Researcher: Which surface of the target does the binder cover?

Modeller: It covers a helical face of a bacterial Roadblock/LAMTOR2 domain-containing protein, rich in glycine, alanine and leucine and bordered by loops bearing acidic and hydrophobic residues. Every structure and binding effect discussed here is computed, not measured.

Researcher: The target sequence is MNTTTATISKSEKIKDVLNRFRSISPDIFGASVITMEGFMVASVTLSEIDEGLVGGLTAAMLGVGERIASEMMNSRMSQIYVKSDNGYIICNSINEETVLVSLVNSDAKLGLIFLEIRRILPDLASLI

The starting minibinder, 63 residues long, is MTKRERTIATLERHAKELPSFAPGAEGLIRKVKSLPDDDPKLPQFIELGIALIDHVNYRRAQK

How do they fit together?

Modeller: On binder helix 2, S20 and F21 lie against target E37, L28 and K31 meet target L53, and R30 pairs with target D50. On helix 3, F45, L48, L52, H55 and Y58 follow the target helix from L57 to R67, while the binder's R59 forms salt bridges with target E37 and E97.

Researcher: Take each binder mutant against the parent sequence, meaning the best so far. What does Y58F do?

Modeller: It is predicted to be neutral and is not kept. Either ring rests against target R67, suggesting that the hydroxyl adds little.

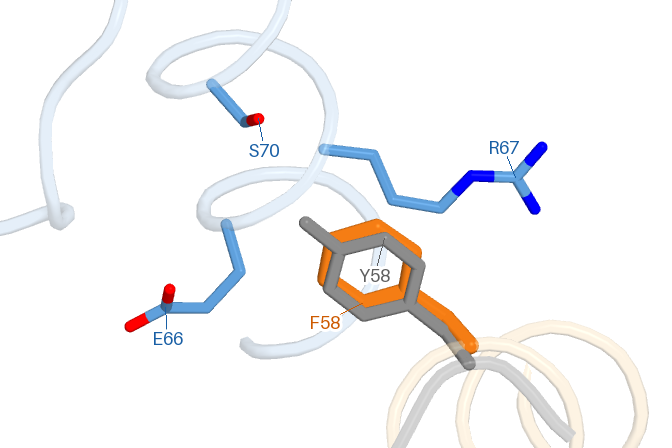
Y58F beside target E66, R67 and S70, with the old side chain gray, the new one orange and target residues blue. Each close-up shows one of several predicted models, with close polar atoms joined by dashes; the description keeps to bonds found in a majority of the models.

Researcher: And G27S, in helix 2?

Modeller: It is expected to reduce affinity sharply. The glycine only grazes target G52 and L53, and the serine mutant cannot be placed reliably. There may be no room for a side chain here.

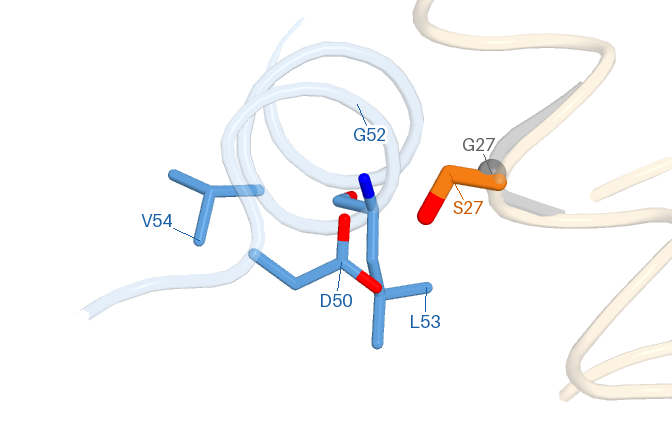
G27S laid onto the parent's pose, near target D50, G52, L53 and V54.

Researcher: What about P23Q, in the same helix?

Modeller: It is predicted to be beneficial and enters the parent sequence. Proline hardly reaches target F39 and G52, whereas glutamine packs against both and hydrogen-bonds to the backbone of target M40. Its amide plausibly anchors the helix to that loop.

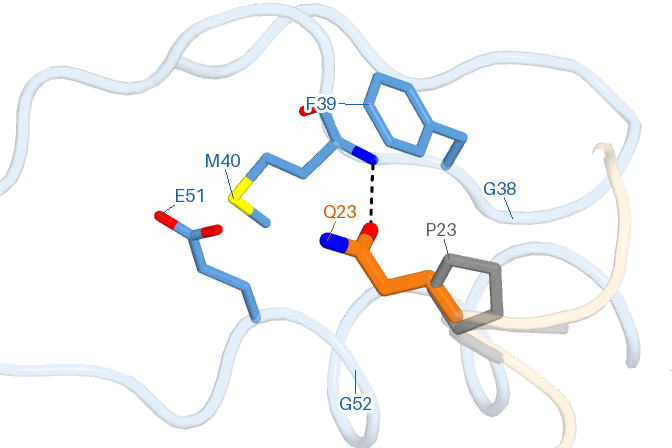
P23Q with target F39, M40 and G52.

Researcher: Does L48A matter?

Modeller: It comes out level in the prediction, so the parent sequence stands. Alanine gives up most of leucine's contact with target L57, but binder L28 and F45 settle against that residue and may compensate.

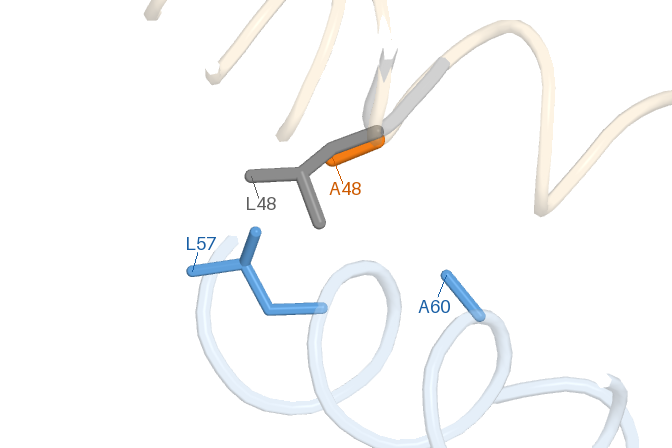
L48A beside target L57 and A60.

Researcher: How about S20M, F21R, A51Q and Y58E together?

Modeller: That mutant comes out far behind in the prediction, with no dependable bound structure. In the parent sequence, S20 and F21 contact target E37, Y58 contacts target R67, and A51 sits near target A60. The loss cannot be assigned to any single change.

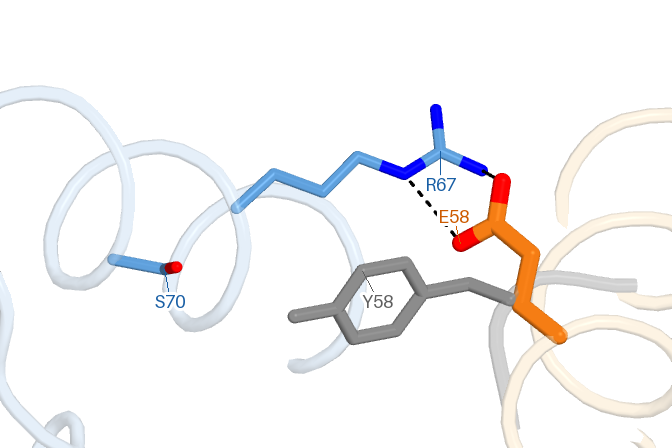
Y58E with target R67 and S70.

Researcher: And E26N, I29V, L48A and R60E?

Modeller: Together they are expected to enhance affinity, and all four are carried forward. Binder L28 and F45 again meet target L57 as position 48 shrinks. L48A alone is neutral, which points to the other changes or the combination. Yet positions 26, 29 and 60 make no consistent target contact before or after, so the contacts leave the gain unexplained.

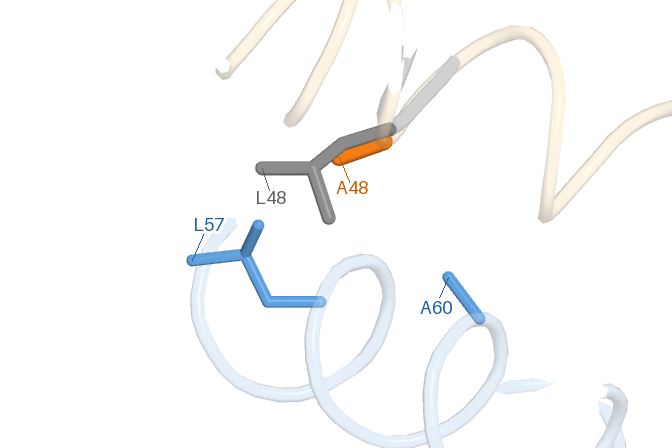
L48A near target L57 and A60.

Researcher: What happens with F21M?

Modeller: It is predicted to be deleterious. Methionine only brushes target E37, where the ring packs, and binder S20 loses its contact there too. A flexible chain may support this edge less well than a flat, rigid ring.

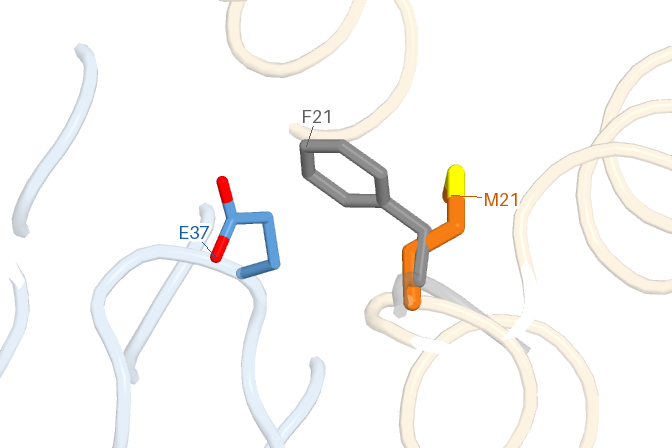
F21M beside target E37.

Researcher: And R30Y?

Modeller: It is expected to reduce affinity. The salt bridge to target D50 disappears, tyrosine finds no lasting partner, and binder Q23 slips off target G52. An uncharged ring seems a poor match for this acidic spot.

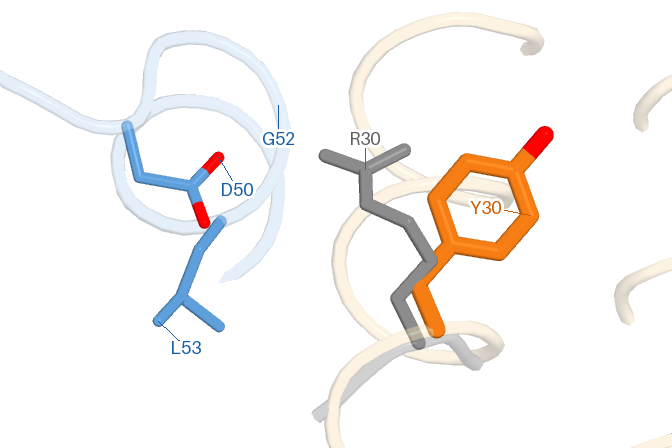
R30Y with target D50, G52 and L53.

Researcher: How does F21K fare?

Modeller: It is predicted to be strongly deleterious. Lysine still lies against target E37 and even adds a salt bridge, while other contacts appear along binder helix 3. As with methionine, though, binder S20 loses target E37. The contacts hardly explain so large a drop, but an exposed salt bridge may be a poor exchange for aromatic packing.

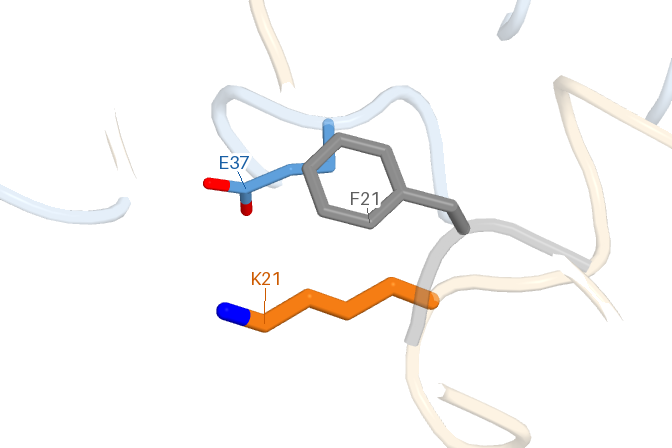
F21K beside target E37.

Researcher: What does Q23E do?

Modeller: It comes out behind in the prediction. Glutamate still meets target F39 and G52, but loses the hydrogen bond to target M40 and brings a negative charge near target E51. Both could matter, since a carboxylate repels other acids and cannot donate a hydrogen bond as an amide can.

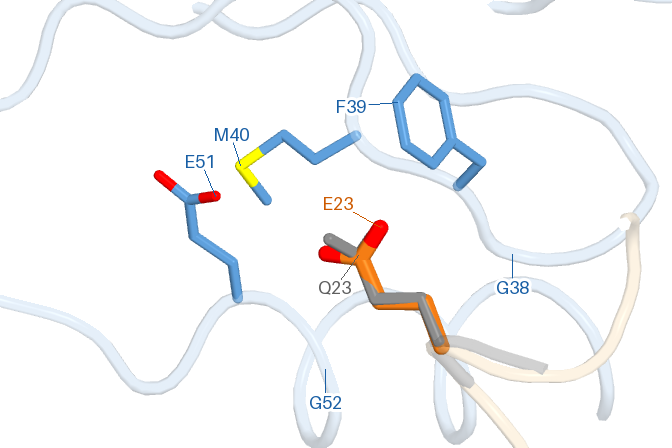
Q23E with target F39, M40, E51 and G52.

Researcher: And Q23Y, G24Y, L28I and A48G combined?

Modeller: They are expected to reduce affinity greatly, and no convincing complex emerges. Binder G24 faces target G38, G52, G55 and G56, where tyrosine might not fit. But the mutant also replaces the hydrogen-bonding Q23, reshapes L28 and puts a flexible glycine in helix 3, so the cause stays open.

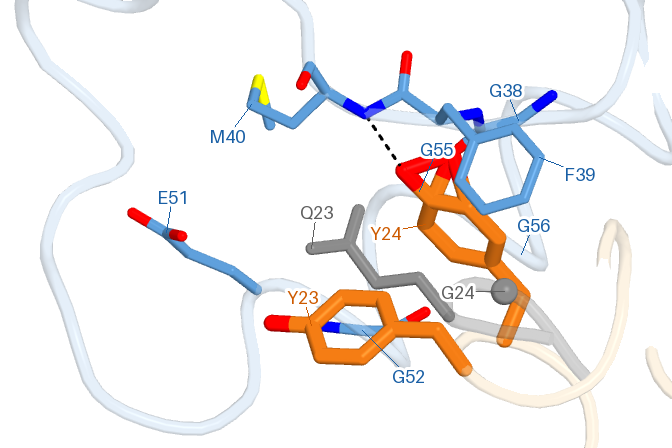
Q23Y and G24Y near target G38, F39, M40, G52 and G56.

Researcher: What about L52F?

Modeller: It comes out ahead in the prediction and joins the parent sequence. Leucine rests on target A59, while phenylalanine covers target G56 as well. Such small residues leave a shallow surface that probably suits a broad ring.

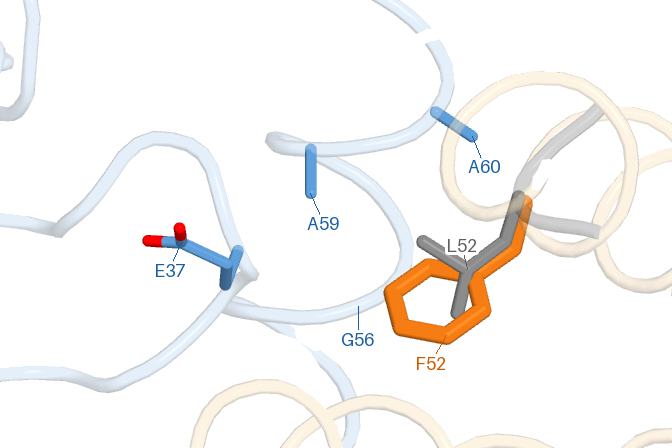
L52F with target E37, G56, A59 and A60.

Researcher: And Q23N?

Modeller: It is predicted to be deleterious. Asparagine keeps the contact with target F39 but loses both the packing against G52 and the bond to M40. Being one methylene shorter, it apparently cannot deliver its amide to the same place.

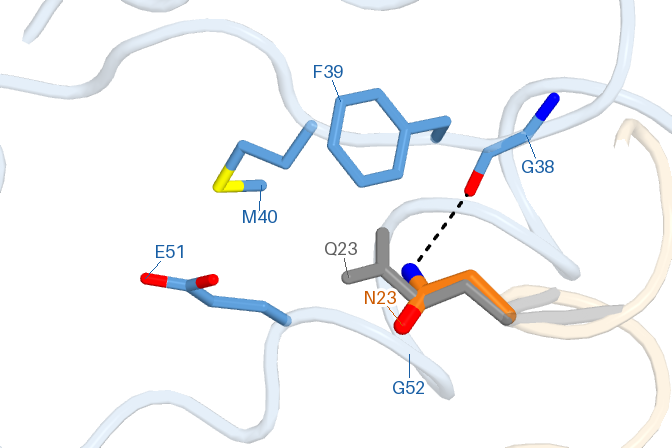
Q23N with target F39, M40 and G52.

Researcher: How do A25L, F52L, H55A and Y58W fare together?

Modeller: They come out behind in the prediction. H55A removes a hydrogen bond to the backbone of target M36, and binder R59 loses its salt bridge to target E37. Tryptophan spreads across target E66, R67 and S70, L52 meets target G56, A59 and A60, and position 25 stays off the interface. The lost polar contacts and the reversal of L52F may both contribute.

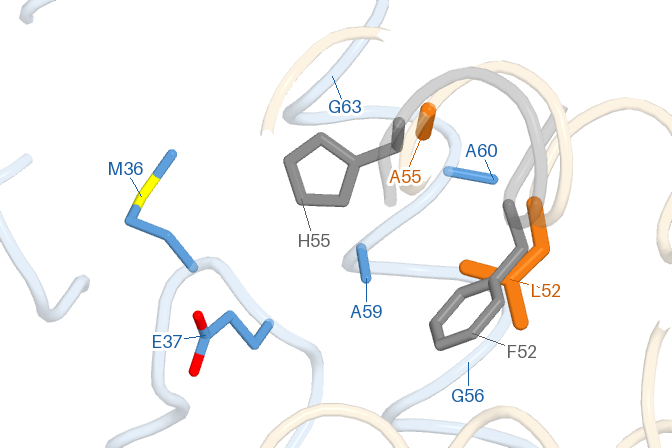
F52L and H55A near target M36, G56, A59 and G63.

Researcher: What does R30Y do now that the parent sequence has F52?

Modeller: It is again expected to reduce affinity. The salt bridge to target D50 goes with nothing in its place, strengthening the inference that this charge pair matters.

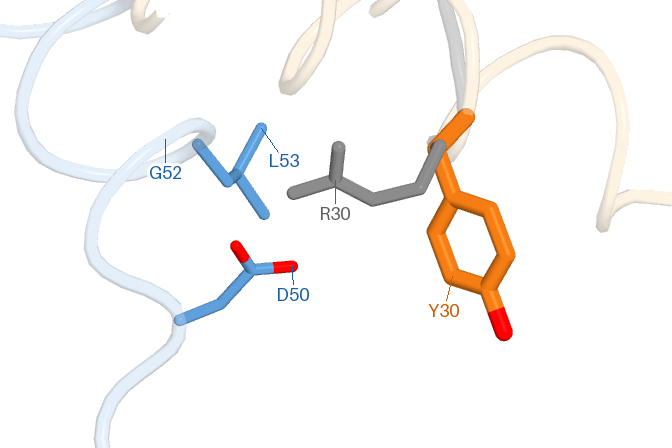
R30Y beside target D50, G52 and L53.

Researcher: And F52Y?

Modeller: It is predicted to be neutral, so F52 stays. Tyrosine covers the same target G56 and A59 and adds a hydrogen bond to the backbone of target E37. That bond may only repay the cost of taking the hydroxyl out of water.

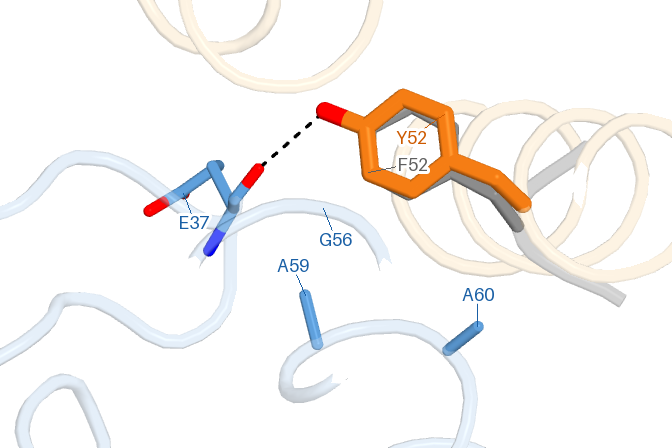
F52Y with target E37, G56 and A59.

Researcher: What about Q23H?

Modeller: It comes out behind in the prediction. Histidine contacts target F39, E51 and G52, but hydrogen-bonds to the target backbone at G52 instead of M40. As with glutamate and asparagine, losing the M40 bond may be the cost.

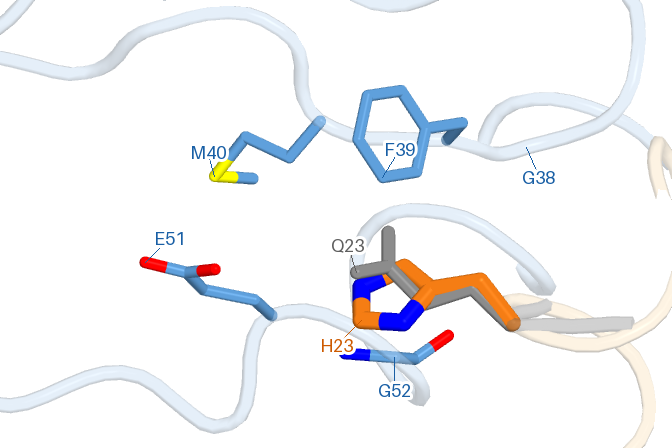
Q23H with target F39, M40, E51 and G52.

Researcher: And G24W, R30N, A51V and Y58D?

Modeller: The set is predicted to be strongly deleterious, and its bound position is uncertain. Tryptophan could crowd target G38, G52 and G56, which glycine only skims. The binder also gives up the arginine paired with target D50 and the ring against target R67, so several causes are possible.

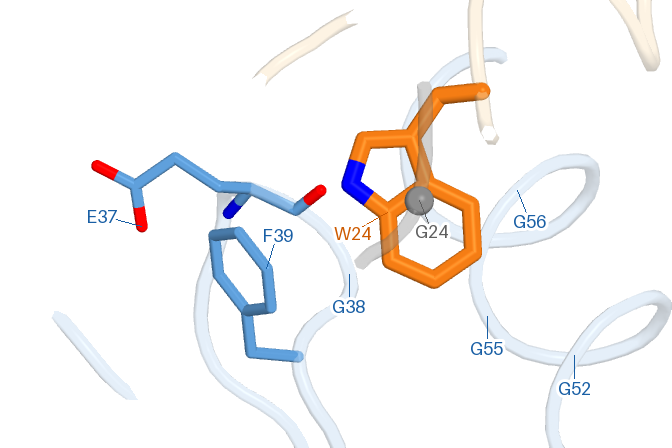
G24W near target G38, G52, G55 and G56.

Researcher: What about Q23R, G24A, F45W and H55A?

Modeller: They are expected to reduce affinity sharply, again without a reliable complex. The side chains bonding to target M40 and M36 are both replaced, and the ring on target L57 grows. Every mutant that replaces binder G24 falls far behind, but none changes it alone.

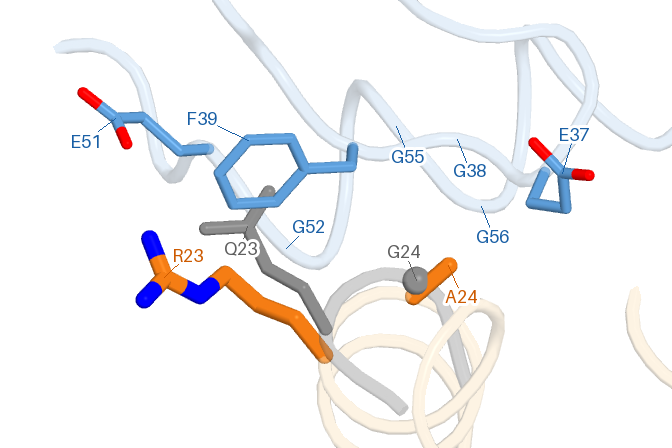
Q23R and G24A near target G38, F39, E51, G52 and G56.

Researcher: Which sequence is best overall?

Modeller: The one carrying P23Q, E26N, I29V, L48A, L52F and R60E, which comes out far ahead of the start in the prediction and has a confidently modelled interface. Its sequence is MTKRERTIATLERHAKELPSFAQGANGLVRKVKSLPDDDPKLPQFIEAGIAFIDHVNYREAQK

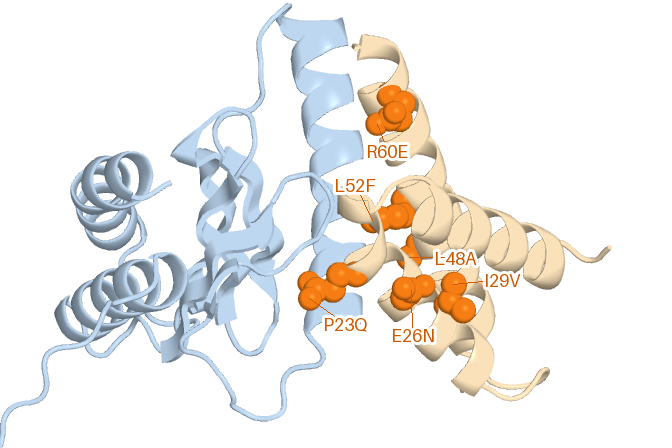
The final complex, with the target pale blue, the binder pale orange and side chains that differ from the start as orange spheres.

Researcher: So what does this target want from a binder?

Modeller: On binder helix 2, the predictions favor phenylalanine at 21 against target E37, glutamine at 23 reaching the backbone of target M40, and arginine at 30 paired with target D50. On helix 3, they favor phenylalanine or tyrosine at 52 over target G56 and A59, while tolerating alanine at 48 and phenylalanine at 58. The best design also keeps L28 and F45 on target L57, H55 bonded to target M36, and R59 paired with target E37 and E97, though no mutant isolates their contributions.

The predictions disfavor methionine or lysine at binder position 21, glutamate, asparagine or histidine at 23, and tyrosine at 30. They also favor keeping glycine at 27 and, less certainly, at 24, where the binder passes close to the target's glycine-rich face.